The ferredoxin:thioredoxin reductase of an Asgard group organism poses a mixed chemical problem. Its site combines greasy side chains and exposed backbone with many acidic groups, so a binder must cover the nonpolar parts without stranding the polar ones. Here the binder is a helical minibinder of 69 residues.

Target sequence: MKEKTAEDVSKYVKQVADKRGWILHPNDDGTLDMLVDGLKDYYNRVGYFNCPCRDSYEDMKFDRDIMCPCDYAQPDIDEFGRCYCALFLDPDFDFKVEIEMIPERRPEEKW

Starting binder: SRELLKIYIFLIIAVKKGKKDEGIEEFQKALKGKYDEEDVEELKSLVNDKKKRKAFYKVLRKVMKKLMQ

Here is the predicted structure of the unmutated complex.
């Protein structure tokens, strides 16, 4: 398989966000670039996109629910305005009230 | 805070890349000494032990929640 570039991954996450009605984390402090790099490195090493902020089994059989965009992204965005790694945000997300870590919605038995 | 979230993201990505010791060193630098030394020692003891992977992430989340309060 051909390796993906940062540009390829950036296009992918933008397409996901546009399709779902989400926006991407801003890159004013380099956070988006870091998340994109994490997704790219993982994909080129393992062969699928996985949540950059969660541990991975590196086996799709065990990671299916946390492949990016993960099964928990929409409920987390609905409740907290952001997904777990904050790659995807509600369009109205307000960074002025950026709070602590959001709870892990993934069932513990899947960790 | 937004800065603390970025520091958390950085560490997780570094660990997943296999840069575990380097990741924790940068984590400490970014926190500028604003952490409990025992917490960091616990993270170091857990990060390199595959059997304690779940415990590492649980402790890290606990540490980040404490720092964000």
């Amino acid at each position: 398989m051909k390796e993906k570039t940062a540009e390829d991954v950036s296009k992918y996450v933008k397409q996901v966000a546009d399709k779902r009605g989400w926006i991407l984390h801003p890159n004013d402090d380099g956070t988006l670039d870091m998340l994109v790099d994490g997704l790219k490195d993982y994909y080129n090493r393992v062969g699928y996109f996985n949540c950059p902020c969660r541990d991975s089994y590196e086996d799709m059989k065990f990671d299916r629910d946390i492949m990016c965009p993960c099964d928990y992204a929409q409920p987390d965005i609905d409740e907290f305005g952001r997904c777990y790694c904050a790659l995807f945000l509600d369009p109205d997300f307000d960074f002025k009230v950026e709070i602590e870590m959001i709870p892990e919605r993934r069932p513990e038995e899947k960790w | 805070s937004r800065e603390l979230l970025k520091i958390y993201i950085f560490l997780i990505i570094a660990v997943k890349k296999g840069k575990k010791d380097e990741g924790i060193e940068e984590f400490q630098k970014a926190l500028k000494g604003k952490y409990d030394e025992e917490d960091v020692e616990e993270l170091k003891s857990l990060v390199n032990d595959k059997k304690k992977r779940k415990a590492f992430y649980k402790v890290l989340r606990k540490v980040m929640k404490k720092l964000m309060q």

Nothing here is measured: every structure and every effect on binding comes from a prediction model. The baseline is the best design so far, initially the starting binder, and edits always refer to the binder.

## Mutant 1

Is the I12T, D36E mutant predicted to bind more tightly than the baseline?

Prediction: Yes, it binds more tightly. In helix 1, Thr12 packs against target Cys53 as isoleucine does, and adds a hydrogen bond to the backbone of target Pro52. A hydroxyl plausibly suits this exposed backbone. Loop position 36 has no steady contact before or after, though the edits are not tested separately. Both enter the baseline.

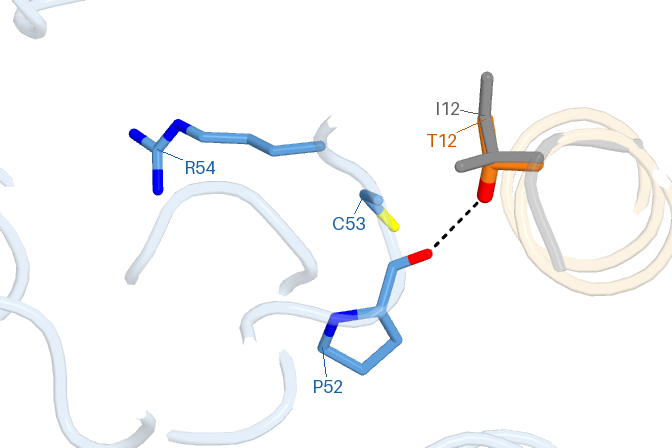
I12T beside target Pro52, Cys53 and Arg54, with the old side chain gray, the new one orange and the target blue. Each close-up shows one of several predicted models, with close polar atoms joined by dashes; some don't hold up in repeat predictions, and the text doesn't count them.

## Mutant 2

How does L5I with T12A look for binding?

Prediction: Poor; binding deteriorates. In helix 1, Ile5 keeps leucine's contact with target Ile99 but loses target Arg82. Ala12 still touches target Cys53 but has no hydroxyl for the Pro52 backbone. Either loss could matter.

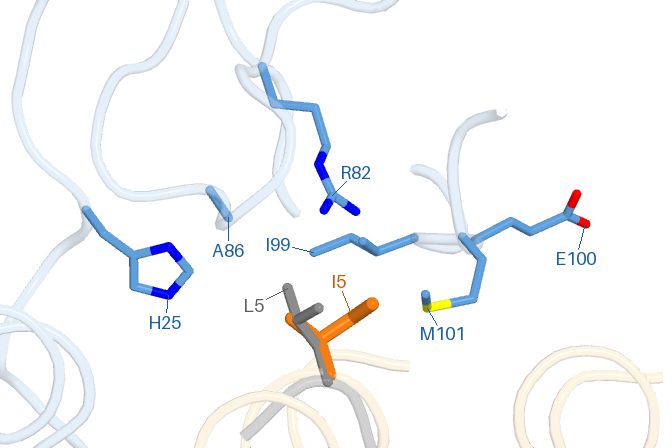
L5I near target Arg82 and Ile99.

## Mutant 3

Would R2F with Y8S be preferred over the baseline for engaging the target?

Prediction: No, the baseline binds better. Phe2 in helix 1 reaches more nonpolar surface, including target Ala86 and Phe93, but gives up arginine's salt bridges to Asp28 and Asp29. Ser8 loses tyrosine's packing on target Cys53 and Met101 and its hydrogen bonds. The new packing apparently cannot repay these losses.

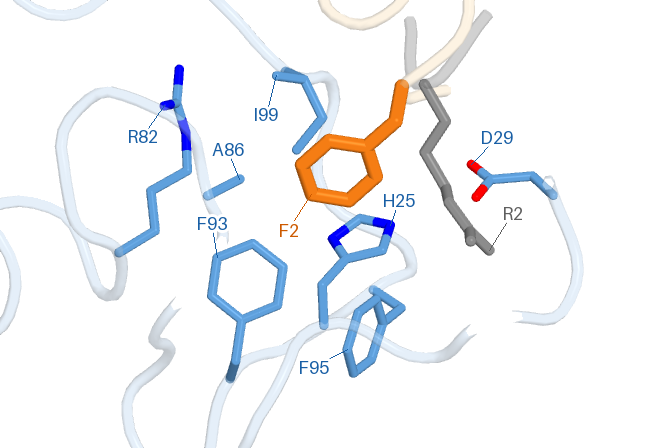
R2F among target Asp29, Ala86, Phe93 and Phe95.

## Mutant 4

Is K17T with Y57R expected to keep, gain or lose binding?

Prediction: Likely to lose a great deal. Thr17 in helix 1 still touches target Asp41 but lacks lysine's salt bridge to Asp37. In helix 4, Arg57 pairs with target Glu104, abandoning tyrosine's packing on Arg54 and Asp55. A new charge pair seems a poor substitute for both.

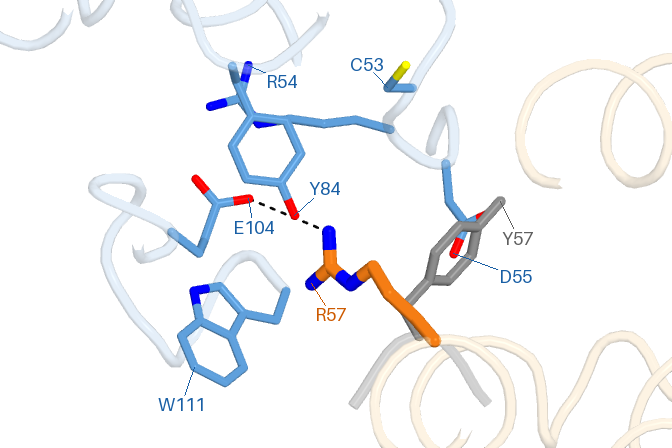
Y57R near target Arg54, Asp55 and Glu104.

## Mutant 5

Does Y57F with R61Q tighten predicted binding?

Prediction: No, binding is essentially unchanged. Phe57 stays against target Asp55, though not Arg54, suggesting that the hydroxyl is dispensable. Further along helix 4, Arg61 only grazes the target, whereas Gln61 hydrogen-bonds to target Tyr84. Neither edit is kept.

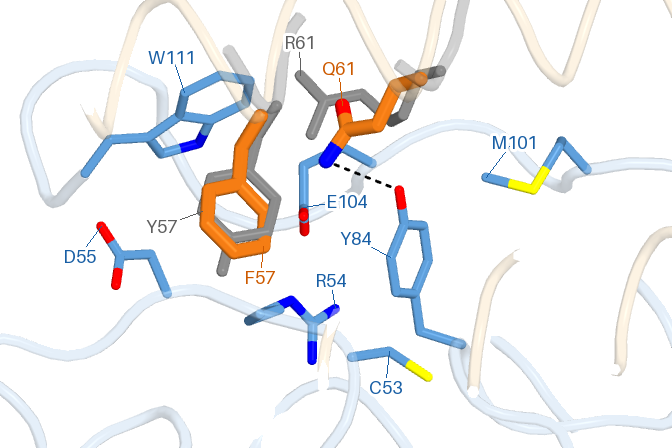
Y57F and R61Q near target Asp55 and Tyr84.

## Mutant 6

What is the outlook for F10Y with M68F?

Prediction: Unfavorable, with weaker binding. Either ring at helix 1 position 10 rests on target Met34. At the end of helix 4, Phe68 adds target Ile99 to methionine's contacts with Glu100 and Met101, while binder Lys65 leaves Met101. The contacts do not clearly explain the decline.

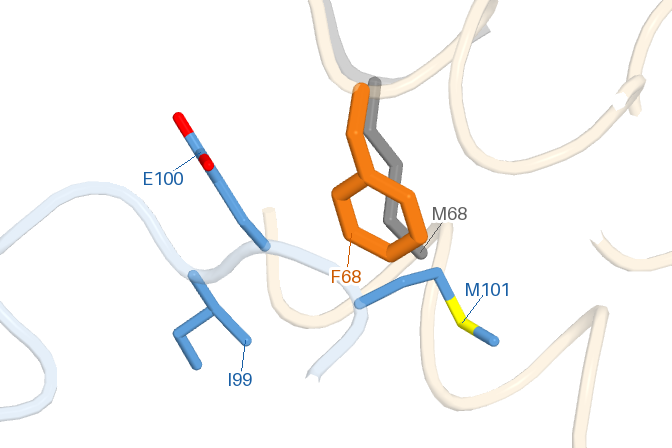
M68F beside target Ile99, Glu100 and Met101.

## Mutant 7

Should I9W with K54R be favored over the baseline?

Prediction: No, the baseline binds better. Ile9 in helix 1 nestles against target Met34, Leu35 and Cys53. Tryptophan leaves the first two for Tyr84 and Cys85, and binder Thr12 loses its hydrogen bond, suggesting that the ring is too bulky. In helix 4, Arg54 only brushes target Glu108 and Trp111, against which lysine packs.

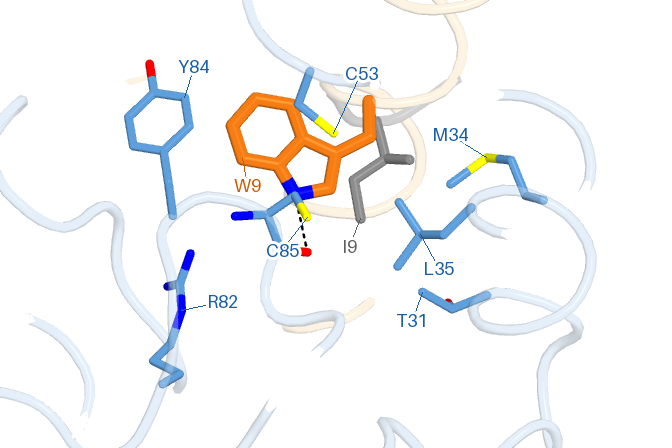
I9W among target Met34, Leu35, Tyr84 and Cys85.

## Mutant 8

Should we expect Y8L with K16Y to hold, gain or lose binding?

Prediction: Likely to lose binding. Leu8 makes no steady contact. Lys16 in helix 1 packs on target Tyr42 and hydrogen-bonds to the backbone of Cys51 and Arg54, as suits an amine on a long stalk. Tyr16 forfeits these interactions and lies along target Cys53, Arg54 and Asp55. Both edits may contribute.

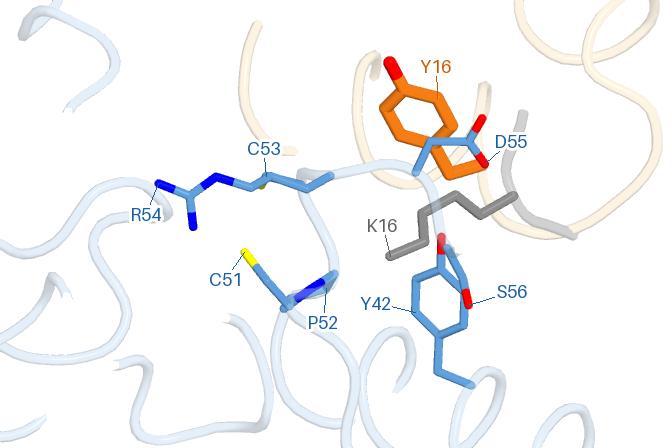
K16Y near target Tyr42, Cys51, Arg54 and Asp55.

## Mutant 9

Is tighter binding predicted for I9Y with K16G?

Prediction: No; binding is much weaker. Like tryptophan, Tyr9 leaves target Met34 and Leu35, here for Cys85 and Ala86. Gly16 retains only the main-chain hydrogen bond to target Arg45, and glycine also tends to destabilize helices. Two neighboring anchors are probably compromised together.

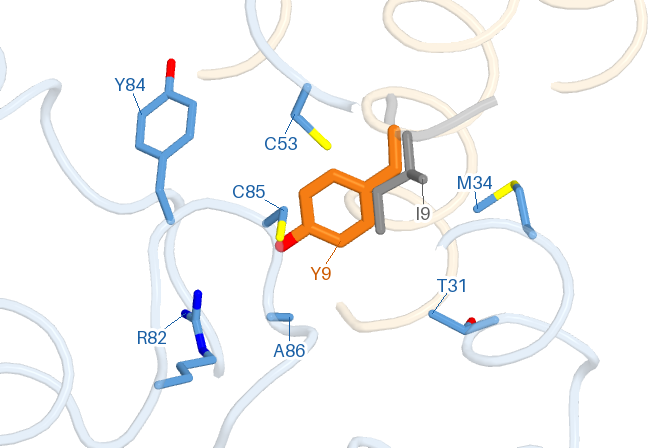
I9Y among target Met34, Cys53, Cys85 and Ala86.

## Mutant 10

How does binding look with R2N and R53K?

Prediction: Very poor; it deteriorates sharply. Short, neutral Asn2 hydrogen-bonds to target Asp29 but loses the salt bridges and the packing on Phe95 and Ile99. In helix 4, Lys53 preserves arginine's salt bridge to target Asp55, with less packing. Position 2 is the likelier cause.

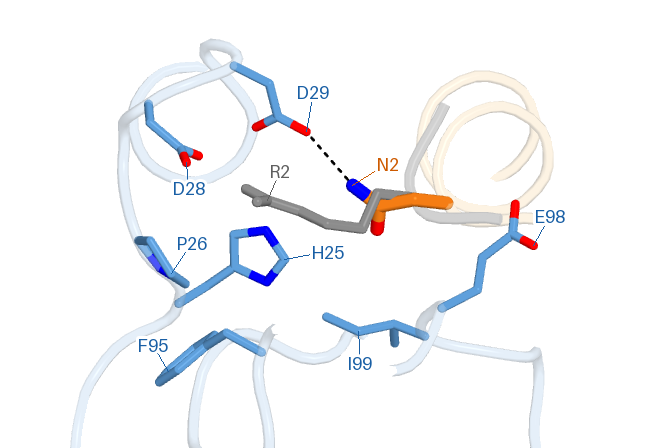
R2N near target Asp28, Asp29, Phe95 and Ile99.

## Mutant 11

Would Y8F with A30G be preferred for engaging the target?

Prediction: Yes, it binds better. Phe8 gives up tyrosine's hydrogen bonds to target Tyr84 and the Cys53 backbone, yet packs against both residues and Met101. Since serine and leucine lose contact here, the ring seems more useful than the hydroxyl. Position 30 in helix 2 has no steady contact either way, but an indirect effect remains possible. Both edits join the baseline.

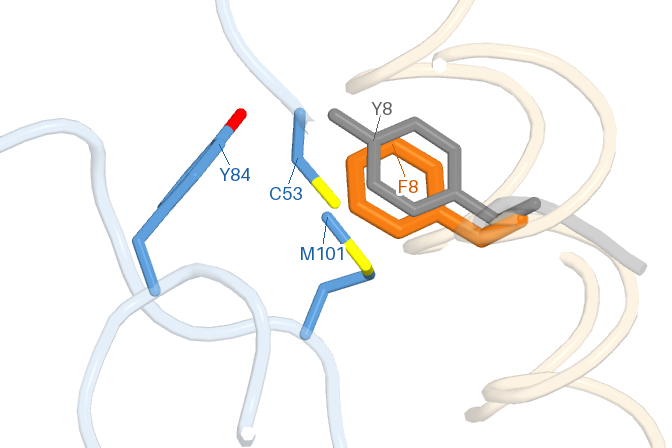
Y8F among target Cys53, Tyr84 and Met101.

## Mutant 12

Is R2K with R61Q expected to keep, gain or lose binding?

Prediction: Likely to keep it. Lys2 reproduces arginine's salt bridges to target Asp28 and Asp29 and its packing on Phe95 and Ile99, so either long cation appears to serve. Gln61 trades packing on target Tyr84 and Glu104 for a hydrogen bond to Tyr84. The baseline stands.

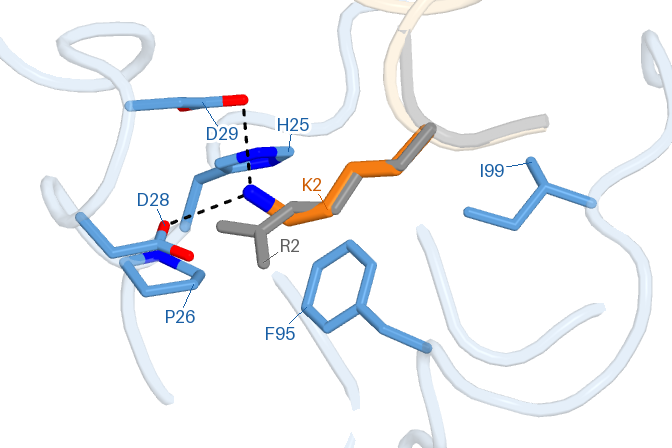
R2K near target Asp28, Asp29, Phe95 and Ile99.

## Mutant 13

Is K58M with M68I predicted to bind more tightly than the baseline?

Prediction: No; binding is weaker. Met58 in helix 4 still lies on target Trp111 but cannot form lysine's salt bridge to Glu108, and binder Lys54 loses its bridge there too. Ile68 drops methionine's contact with target Ile99. Lost charge pairing and shorter reach are both plausible causes.

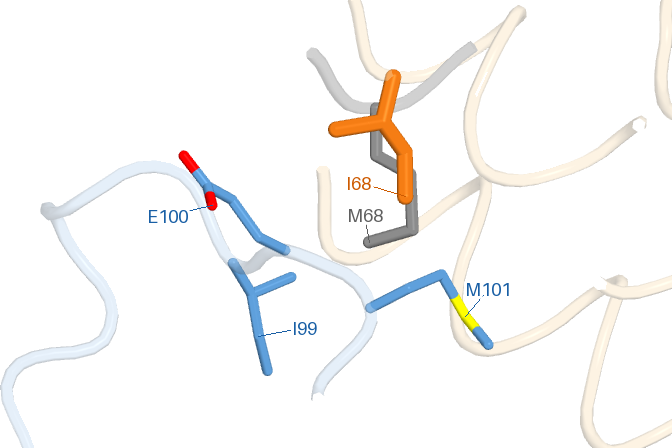
M68I beside target Ile99, Glu100 and Met101.

## Mutant 14

How does R2K with E38K look for binding?

Prediction: Unremarkable, with binding unchanged. Lys2 again preserves arginine's contacts. Position 38 in helix 3 has no steady contact with either charge. Binder Arg53 and Lys54 lose their salt bridges at no evident cost, and the edits are not adopted.

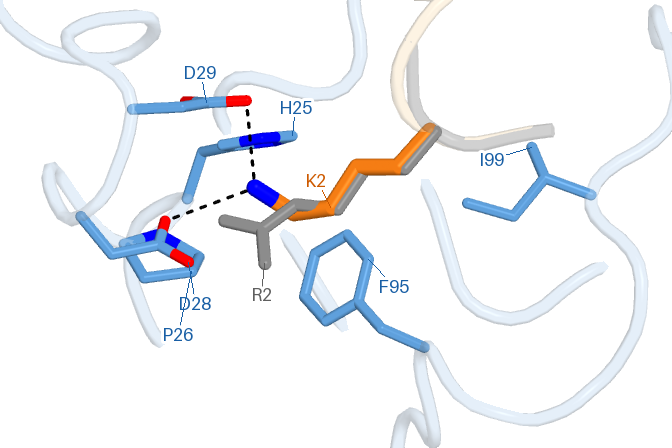
R2K beside target Asp28 and Asp29.

## Mutant 15

Would R2K with V59L be chosen over the baseline?

Prediction: No; neither binds better. Lys2 holds the same target aspartates, and neither valine nor leucine at helix 4 position 59 steadily touches the target, which may explain the tie.

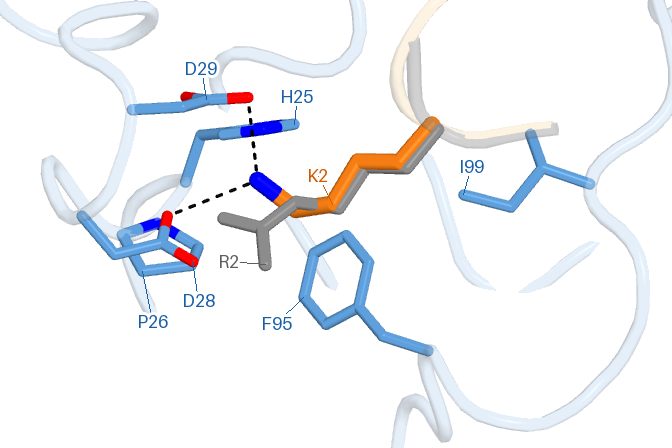
R2K with target Asp28, Asp29 and Phe95.

## Mutant 16

Is binding expected to hold, rise or fall with R2K and K66R?

Prediction: Likely to hold. Lys2 once more stands in for arginine, while position 66 in helix 4 stays positive and makes no steady contact. The baseline is retained.

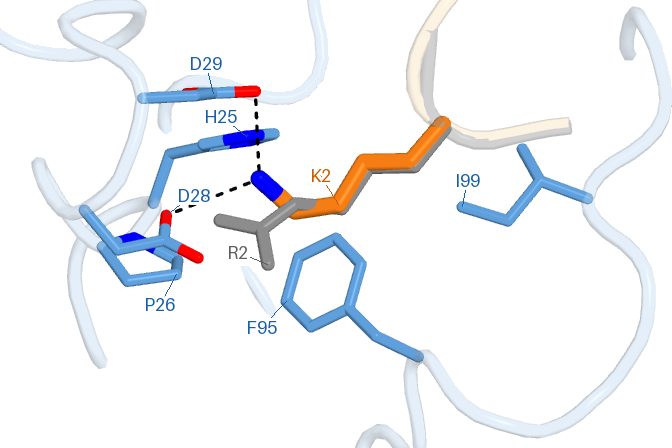
R2K near target Asp29, Phe95 and Ile99.

## Mutant 17

Does R2G with K16F strengthen predicted binding?

Prediction: No; binding is far weaker. Gly2 loses the salt bridges and only grazes target Ile99. Phe16 packs on target Tyr42 and Cys53 through Asp55, but cannot make lysine's hydrogen bonds to Cys51, Arg54 and Ser56. Nonpolar contact apparently cannot offset the polar losses at these two positions.

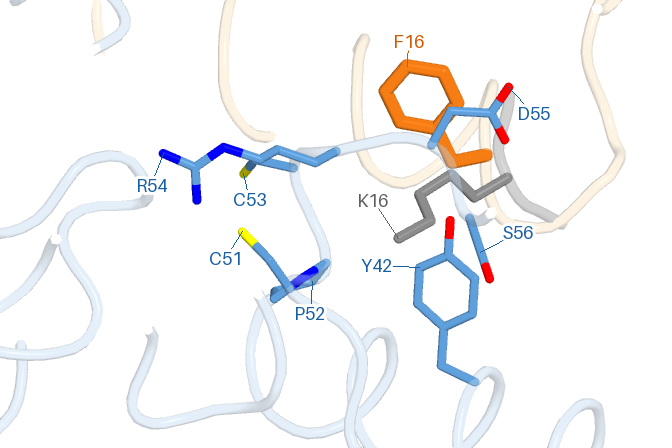
K16F among target Tyr42, Cys51, Arg54 and Ser56.

## Mutant 18

What is the outlook for R61Q with K66R?

Prediction: Unremarkable; binding stays about the same. Gln61 again replaces arginine's packing with a hydrogen bond to target Tyr84, seemingly an even trade, and Arg66 has no steady partner. Neither edit is carried forward.

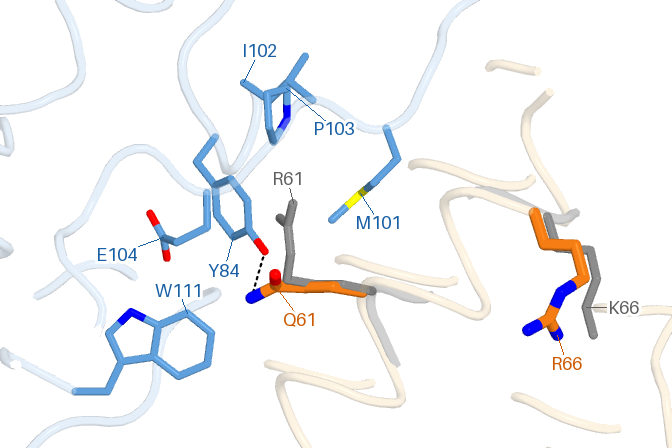
R61Q near target Tyr84 and Glu104.

## Mutant 19

Would L5A with K16M be preferred for engaging the target?

Prediction: No, the baseline binds far better. Ala5 shifts from target Ile99 to Met101. Met16 resembles lysine in shape and packs on target Gly38, Tyr42 and Pro52, but loses the side-chain hydrogen bonds. Every replacement of Lys16 comes with weaker predicted binding, which implicates its amine, although each has a companion edit.

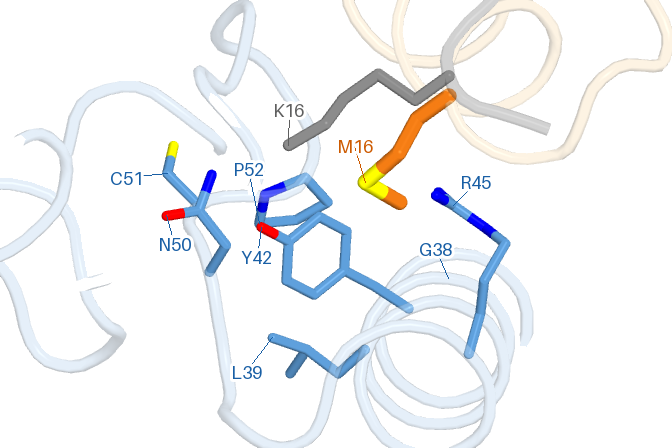
K16M among target Gly38, Tyr42, Cys51 and Pro52.

## What the target wants

The best design is mutant 11, carrying Y8F, I12T, A30G and D36E. It is predicted to bind far better than the start, with a confidently modelled interface.

Final binder: SRELLKIFIFLTIAVKKGKKDEGIEEFQKGLKGKYEEEDVEELKSLVNDKKKRKAFYKVLRKVMKKLMQ

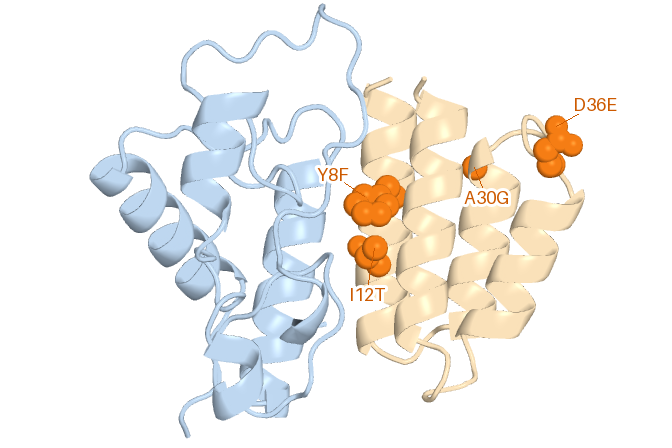
The final complex, with the target pale blue, the binder pale orange and the changed side chains as orange spheres.

The predictions favor a helix 1 with polar anchors on either side of a nonpolar middle. Binder position 2 suits arginine or lysine, pairing with target Asp28 and Asp29. Position 16 suits lysine, whose amine can reach the target backbone at Cys51 and Arg54, and Lys17 pairs with target Asp37. Between them, the favored binder residues are Leu5, Phe8, a compact Ile9 and Thr12, the last three meeting target Cys53. Threonine's hydrogen bond is absent from the final model, so its role is uncertain.

On helix 4, the predictions favor an aromatic ring at 57 against target Asp55, Lys58 beside target Glu108 and Trp111, and Met68 over target Met101. Position 61 accepts arginine or glutamine. Because the edits come in pairs, these assignments are inferences, but the models argue against neutral residues at 2 or 16, large rings at 9, and loss of the ring at 8 or 57.